# Reshaping a nanobody against an Aquitalea response regulatory protein

The target is a response regulatory domain-containing protein from Aquitalea.

Target sequence: MNESKILLVEDDAVSAMLMKKRLGATATVLHCATPQEFMQTATDYDPDIILMDIELGADMTGFNLVEWYRQQHGTAQIIFISSYDTAEVLSRIYACGGNDYILKPPRLDVLETKILEALEWRVMDALQSGSK

Starting nanobody, numbered sequentially rather than by an antibody scheme: DVQLQESGGGSVQAGGSLTLSCTASGLISSILAMGWYRQAPGKERELIATIVGRSNIIYKDSVQGRFIITRDNTGDNTKSTVTLQMNRLKPEDTAVYYCNTIRGRALIDTWGQGTRVTVSS

Co-folded model of the target and the binder:
Amino acid sequence: MNESKILLVEDDAVSAMLMKKRLGATATVLHCATPQEFMQTATDYDPDIILMDIELGADMTGFNLVEWYRQQHGTAQIIFISSYDTAEVLSRIYACGGNDYILKPPRLDVLETKILEALEWRVMDALQSGSK
Amino acid sequence: DVQLQESGGGSVQAGGSLTLSCTASGLISSILAMGWYRQAPGKERELIATIVGRSNIIYKDSVQGRFIITRDNTGDNTKSTVTLQMNRLKPEDTAVYYCNTIRGRALIDTWGQGTRVTVSS
Repeated sequence: MNESKILLVEDDAVSAMLMKKRLGATATVLHCATPQEFMQTATDYDPDIILMDIELGADMTGFNLVEWYRQQHGTAQIIFISSYDTAEVLSRIYACGGNDYILKPPRLDVLETKILEALEWRVMDALQSGSK
Repeated sequence: DVQLQESGGGSVQAGGSLTLSCTASGLISSILAMGWYRQAPGKERELIATIVGRSNIIYKDSVQGRFIITRDNTGDNTKSTVTLQMNRLKPEDTAVYYCNTIRGRALIDTWGQGTRVTVSS
């Protein structure tokens, strides 16, 4: 997790503050509270990992933001934060361009494992593409 | 920074075995991948085997099944050591083998000085 840049998209300020605290010792975490903040920030921040709450209180759901981000050629690994893991929700997570998910409330040890797996996939992609 | 110490190598007849070792020290907590590349005379350096993260392993197709990369889990967290067991060696395995680490967000390479392996027919 060292040196990783995480973009957290979460409309609940208390949940976001807690998540930043739990991750901030080992990663740089930037928080976007709204879809508009995400759309304005994602490219310049250039995150390694996006933590995306599926349920945002704005006009867009997290699925729609990820679809937009992939259309902008965004390459971050995307871990959804979800209240549900039904077959329907999981299907949508992967169809929109997500890579993984974690159930609410996220356990720190599970989240850290998923972040490490996501970083490993970025290395694998770099080695396959020769961009490394 | 990361410093690499390589050992092993040498000359062997075809069909023989050799073991290479590489120990990383320094800022090892930032290492994302550690393994081996090789370069034969007149050829480009090529990936042979690497461990990505905790357990993902990539092998070049031509060495899979003959070469085994492993990580030493002895608990000395000031160092990271990997070994490459090279079995059923062939003359085409003759090359200089370089230990490599990839670290940090920028995927920075650190290279060893190289270890010569010669396989005679």

All structures and outcomes here are computed predictions, not experimental measurements.

## Ser29Arg and Ala33Asn

What's the likely effect of Ser29Arg and Ala33Asn in the binder's CDR1?

Result: Likely a loss in binding, so the starting design remains the baseline, the best design so far.

Ser29 has no steady target contact, and Ala33 only grazes the target's Val123. A larger, polar asparagine may sit poorly beside that hydrophobic residue, but the variant has no reliable pose, and either replacement could be responsible.

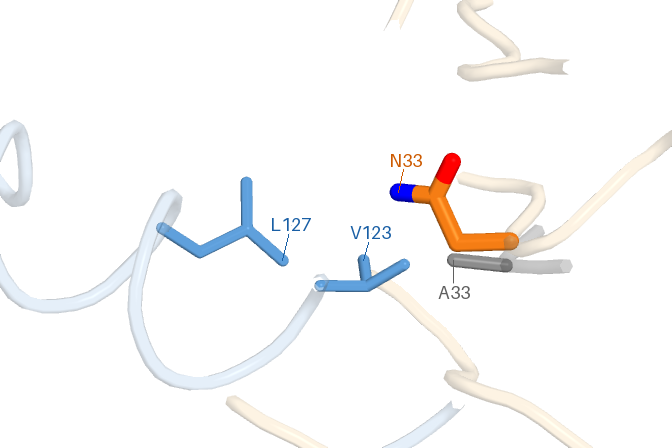
Ala33Asn near target Val123 and Leu127, with the old side chain gray, the new one orange and target residues blue. In every panel, a dashed line is a polar contact in that particular model; the text follows the consensus of the predictions, so the two can differ.

## Val52Ile and Arg54Asn

Is the variant with Val52Ile and Arg54Asn, both in CDR2, an improvement over the baseline?

Result: Yes, a predicted improvement, and both replacements carry forward.

Like the valine, Ile52 rests against the target's helical residues Glu120, Val123 and Met124, and its extra carbon may fill the space better. Arg54 brushes target Glu120, whereas Asn54 has no steady partner. Elsewhere, binder Leu32 gains contact with target Leu119, and binder Ile102 with target Val123. Snugger packing is a plausible explanation, though neither replacement can take sole credit.

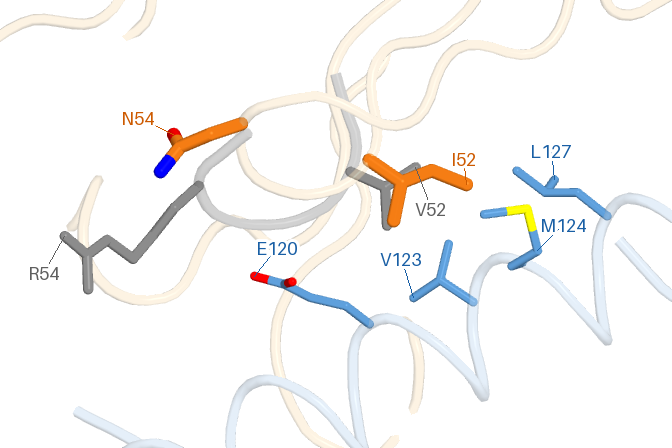
Val52Ile and Arg54Asn with target Glu120, Val123, Met124 and Leu127.

## Ile58Leu and Ile102Tyr

Does the nanobody bind better with Ile58Leu and Ile102Tyr?

Result: No, it is predicted to bind worse.

Ile58 in CDR2 and Ile102 in CDR3 both touch the target's Leu127, and Ile102 also meets its Val123 and Lys132. Leucine moves a branch point, while tyrosine adds a bulky ring. Either might disturb this packing, although the new contacts are uncertain.

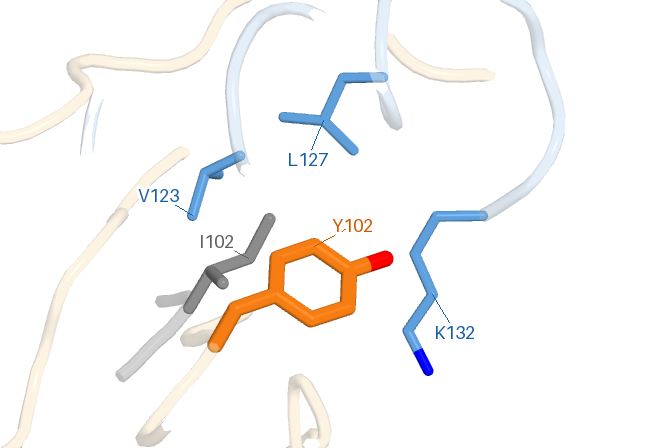
Ile102Tyr with target Val123, Leu127 and Lys132.

## Ser30Arg and Ile52Thr

What do Ser30Arg and Ile52Thr do to binding?

Result: They likely cause a large loss.

Ser30 in CDR1 has no steady contact to lose, but Ile52 covers the target's Glu120, Val123 and Met124. Threonine is smaller and brings a hydroxyl to a largely hydrophobic patch, which may be costly. Without a dependable pose, the arginine can't be excluded as a cause.

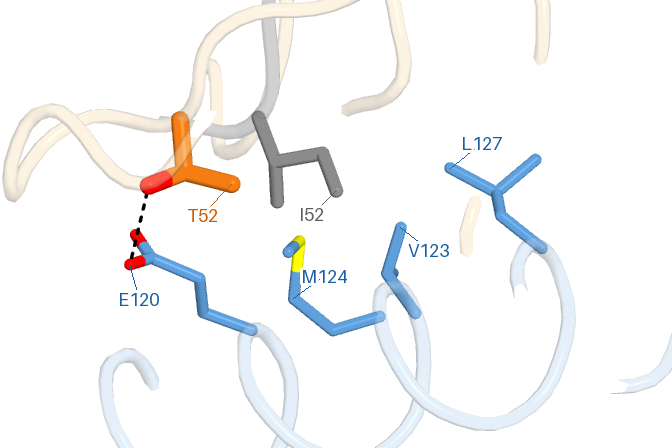
Ile52Thr with target Glu120, Val123, Met124 and Leu127.

## Ser29Met and Asn56Tyr

Does the variant with Ser29Met and Asn56Tyr improve on the baseline?

Result: No, it's predicted to be a big step backward.

Asn56 in CDR2 lies against the target's Met124, while Ser29 has no regular partner. Aromatic rings often pair well with methionine, yet this variant can't be placed with confidence. Tyrosine may be too large here, but the contacts don't settle it.

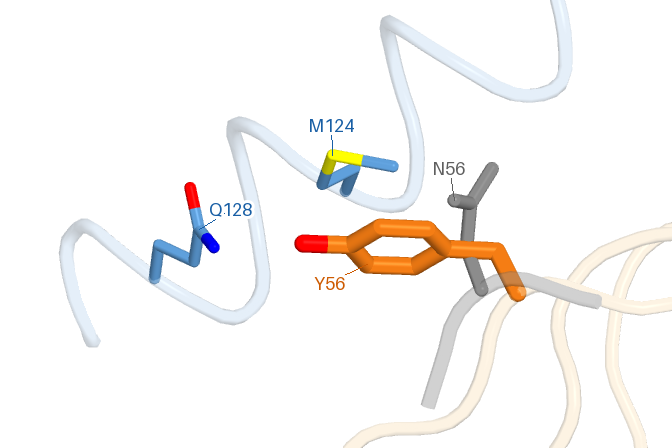
Asn56Tyr with target Met124 and Gln128.

## Ile52Tyr and Arg105Glu

Is binding better with Ile52Tyr and Arg105Glu?

Result: No, it is expected to be much worse.

Tyrosine may overfill the space Ile52 occupies against the target helix. In CDR3, Arg105 lies along target Glu3, Ser4 and Lys5 and hydrogen-bonds to the backbone of Glu3. Glutamate would remove the like-charge pairing with Lys5 but could create another with Glu3. No trustworthy pose emerges to test either idea.

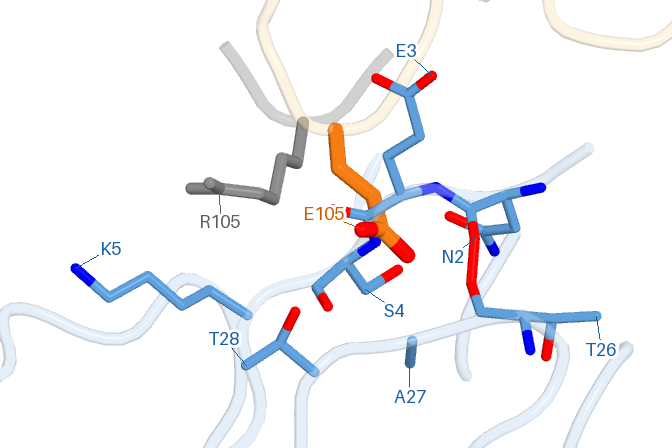
Arg105Glu overlaid on the earlier design's pose, near target Glu3, Ser4, Lys5 and Thr26.

## Leu27Glu and Leu32Val

What's the likely effect of Leu27Glu and Leu32Val in CDR1?

Result: Likely a loss in binding.

Leu27 only skims the target's Met1, whereas Leu32 nestles against its Leu119 and Val123. The shorter valine may not reach that hydrophobic pair. The new geometry is unresolved, however, and the added charge at position 27 could also contribute.

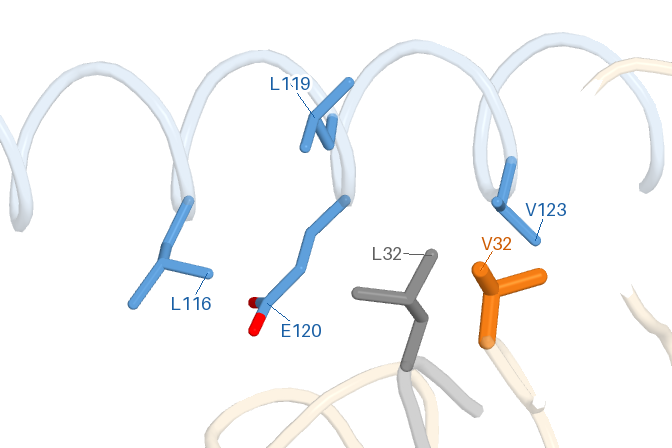
Leu32Val with target Leu116, Leu119, Glu120 and Val123.

## Leu32Phe and Thr50Leu

Is the Leu32Phe and Thr50Leu variant an improvement over the baseline?

Result: No, the prediction is a major setback.

Both replacements add hydrophobic bulk, one where Leu32 already meets target Leu119 and Val123, the other where Thr50 in CDR2 lightly touches target Leu127. The variant finds no convincing pose, perhaps because the larger side chains crowd the helix or the binder's own loops.

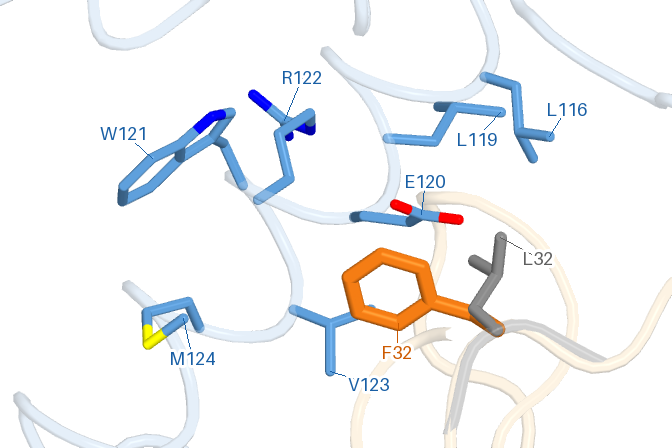
Leu32Phe overlaid on the earlier design's pose, near target Leu116, Leu119, Glu120 and Val123.

## Ser29Arg and Leu32Ala

Does the nanobody bind better with Ser29Arg and Leu32Ala?

Result: No, its computed binding is worse.

Alanine removes most of the side chain that Leu32 sets against target Leu119 and Val123, so lost packing is a reasonable guess, though the pose is uncertain. Ser29 has no steady contact, but both variants carrying Ser29Arg fare worse, and it can't be assumed harmless.

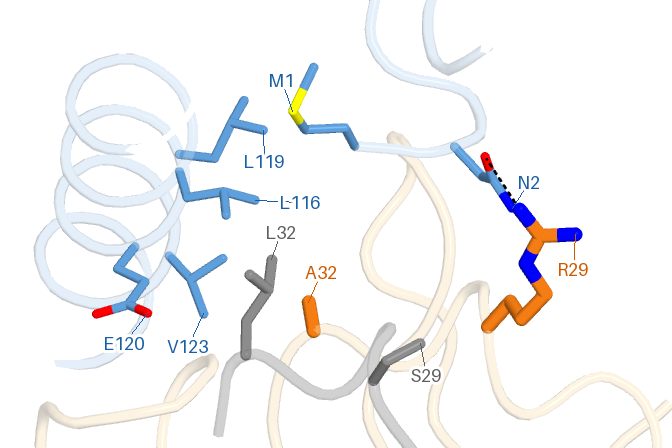
Leu32Ala and Ser29Arg with target Met1, Asn2, Leu116, Leu119, Glu120 and Val123.

## Leu32Ile and Gly53Ser

What should we expect from Leu32Ile and Gly53Ser?

Result: Likely a steep loss in binding.

Isoleucine matches leucine in size but branches closer to the backbone, which may spoil the fit against target Leu119 and Val123. Gly53 in CDR2 just reaches target Glu120, and adding a side chain could crowd that spot or restrict the loop. Neither new residue can be reliably placed.

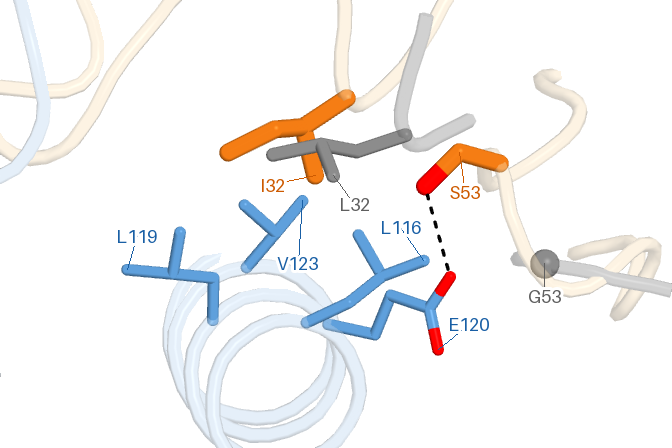
Leu32Ile and Gly53Ser with target Leu116, Leu119, Glu120 and Val123.

## Ala33His and Thr50Ile

Does the variant with Ala33His and Thr50Ile beat the baseline?

Result: No, it is predicted to fall far behind.

Ala33 and Thr50 make glancing contact with the target's Val123 and Leu127, respectively. Enlarging both leaves no well-defined complex. Together with the earlier variants at these positions, this suggests that light contact need not mean spare room.

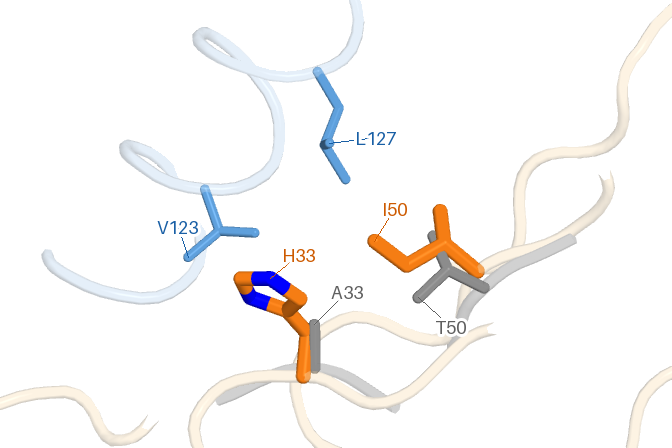
Ala33His and Thr50Ile overlaid on the earlier design's pose, near target Val123 and Leu127.

## Ile52Leu and Leu107Tyr

Is binding stronger with Ile52Leu and Leu107Tyr?

Result: No, it is modelled as much weaker.

Leucine keeps position 52 hydrophobic but changes the shape offered to target Glu120, Val123 and Met124. In CDR3, Leu107 leans on target Lys132 and hydrogen-bonds to it through its own backbone, an arrangement that tyrosine might displace. The new contacts are too uncertain to separate these possibilities.

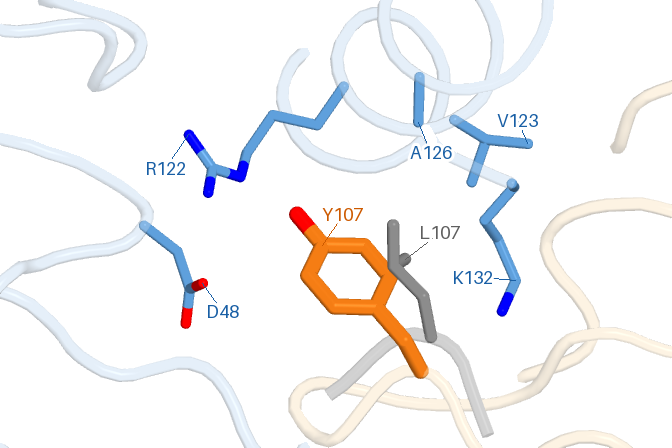
Leu107Tyr overlaid on the earlier design's pose, near target Asp48, Arg122, Val123, Ala126 and Lys132.

## Asn56Thr and Asp109Ile

What's the likely effect of Asn56Thr and Asp109Ile?

Result: Likely a large loss in binding.

Asp109 in CDR3 forms a salt bridge with target Lys132, which isoleucine cannot make. Threonine puts a branched side chain where Asn56 meets target Met124. Either replacement might also alter its loop's shape, and with no credible pose the cause stays open.

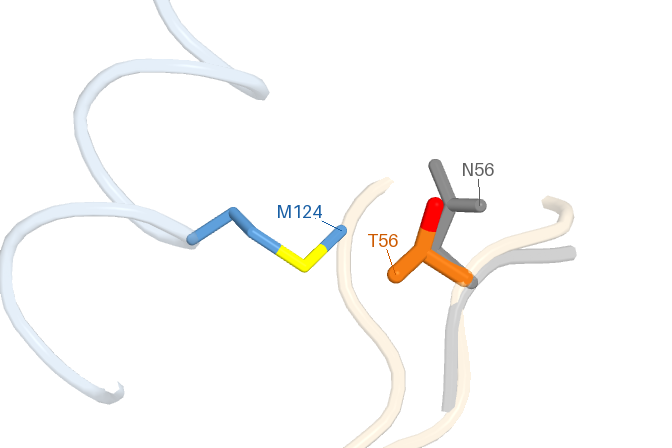
Asn56Thr overlaid on the earlier design's pose, near target Met124.

## Ile52Asn and Arg105Glu

Is the Ile52Asn and Arg105Glu variant a step up from the baseline?

Result: No, it's a long step backward in the prediction.

Asparagine puts a polar amide where Ile52 covers target Val123 and Met124, probably sacrificing hydrophobic packing. Glutamate again brings negative charge to a position beside target Glu3. Both explanations are tentative, since the variant has no settled pose.

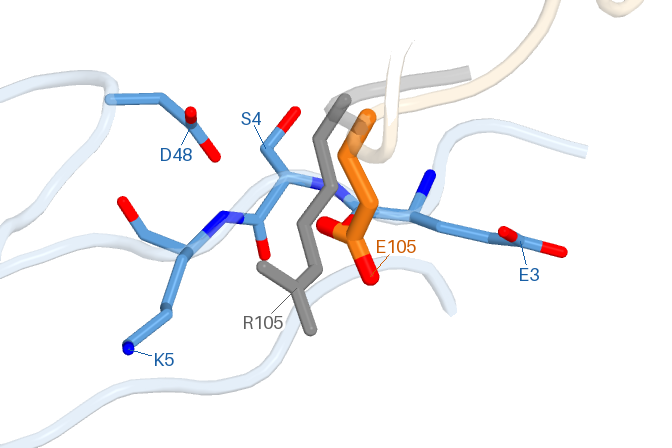
Arg105Glu overlaid on the earlier design's pose, near target Glu3, Ser4, Lys5 and Asp48.

## Arg105Leu and Asp109Glu

Does the nanobody bind better with Arg105Leu and Asp109Glu?

Result: Yes, it is predicted to bind better, and this variant becomes the baseline.

The pose shifts. Where Arg105 lies close to the target's positively charged Lys5, Leu105 settles against target Thr26, Ala27, Ile115 and Leu116, and its backbone hydrogen-bonds with target Ser4. Binder Ala106 gains a backbone hydrogen bond with target Thr26, while binder Leu32 and Leu107 reach target Leu116 and Met1, respectively.

In exchange, Glu109 has no steady contact, so its position's salt bridge to target Lys132 disappears, and binder Ile102 leaves target Val123, Leu127 and Lys132. The new packing and backbone pairing seem to outweigh these losses, though either replacement could drive the shift.

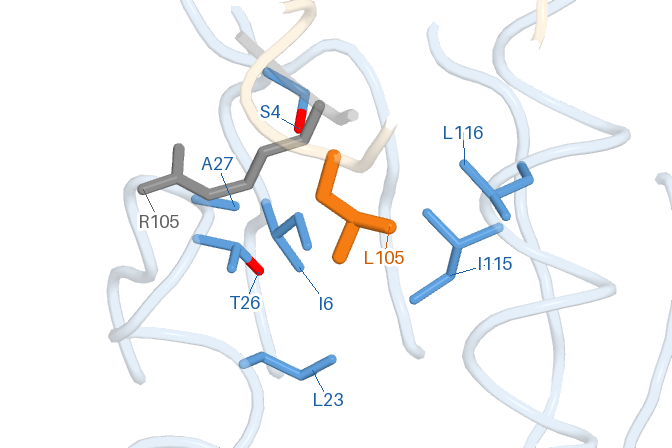
Arg105Leu with the earlier binder overlaid on the variant's pose, near target Ser4, Thr26, Ala27, Ile115 and Leu116.

## Ser30His and Ser55Gly

What's the likely effect of Ser30His and Ser55Gly?

Result: Likely a large gain in binding, and both replacements join the baseline.

Ser30 scarcely reaches the target's Leu116. His30 rests against it and hydrogen-bonds to target Glu120, as suits a ring with a flat face and polar nitrogens. Position 55 in CDR2 has no steady contact before or after, but glycine's flexibility may help its neighbor Asn54, which now touches Glu120 and forms a backbone hydrogen bond to it.

Binder Leu32 also gains contact with that glutamate, while binder Leu105 and Leu107 lose target Ala27 and Met1, respectively. The credit belongs to the pair of replacements.

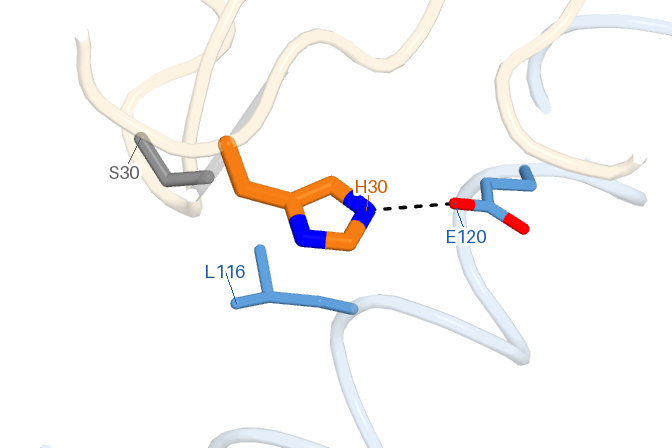
Ser30His with target Leu116 and Glu120.

## Ile58Leu and Gly104Ala

Is the variant with Ile58Leu and Gly104Ala an improvement over the baseline?

Result: No, it is predicted to be far worse, and the baseline stands.

Ile58 now lies against target Met124, Leu127 and Gln128, and leucine's different branching may fit less well. Gly104 in CDR3 brushes target Leu116 and Leu119, where even an added methyl group could crowd the helix or strain the loop. No firm pose is available to distinguish the two.

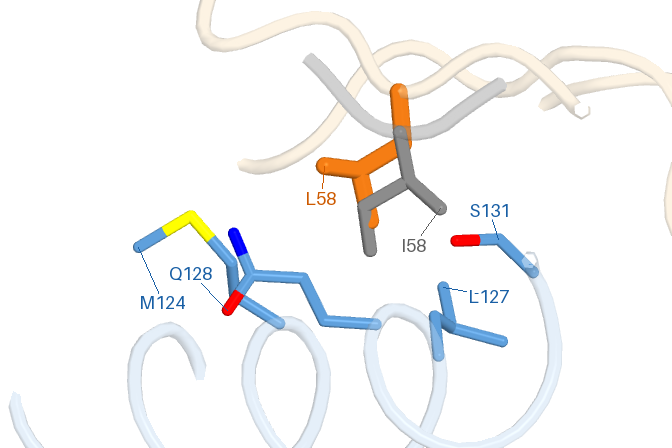
Ile58Leu with target Met124, Leu127, Gln128 and Ser131.

## What this target wants from a binder

The best design overall carries Ser30His, Val52Ile, Arg54Asn, Ser55Gly, Arg105Leu and Asp109Glu. It has a confidently modelled interface and is predicted to bind far better than the starting nanobody.

Final sequence: DVQLQESGGGSVQAGGSLTLSCTASGLISHILAMGWYRQAPGKERELIATIIGNGNIIYKDSVQGRFIITRDNTGDNTKSTVTLQMNRLKPEDTAVYYCNTIRGLALIETWGQGTRVTVSS

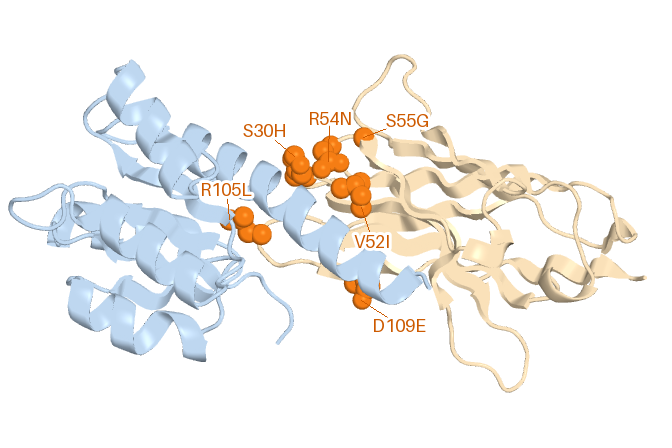
The final complex, with the target pale blue, the binder pale orange and side chains that differ from the start as orange spheres.

The predictions favor medium-sized aliphatic side chains along the target helix from Leu116 to Gln128, specifically the binder's Leu32, Ile52 and Ile58. Around them, they favor polar partners: His30 and the Asn54 backbone hydrogen-bonding to target Glu120, and Asn56 resting on target Met124. In CDR3, they favor a hydrophobic Leu105 against target Ile115 and Leu116, backbone pairing of binder residues 105 and 106 with target Ser4 and Thr26, and Leu107 beside the target's N-terminal loop.

They disfavor variants that shrink, enlarge or rebranch the binder's Leu32, put a polar or aromatic residue at 52, swap Ile52 or Ile58 for leucine, place glutamate at 105, or add bulk at 33, 50, 53 or 104. Because every replacement comes paired with another, these are trends across variants rather than isolated effects.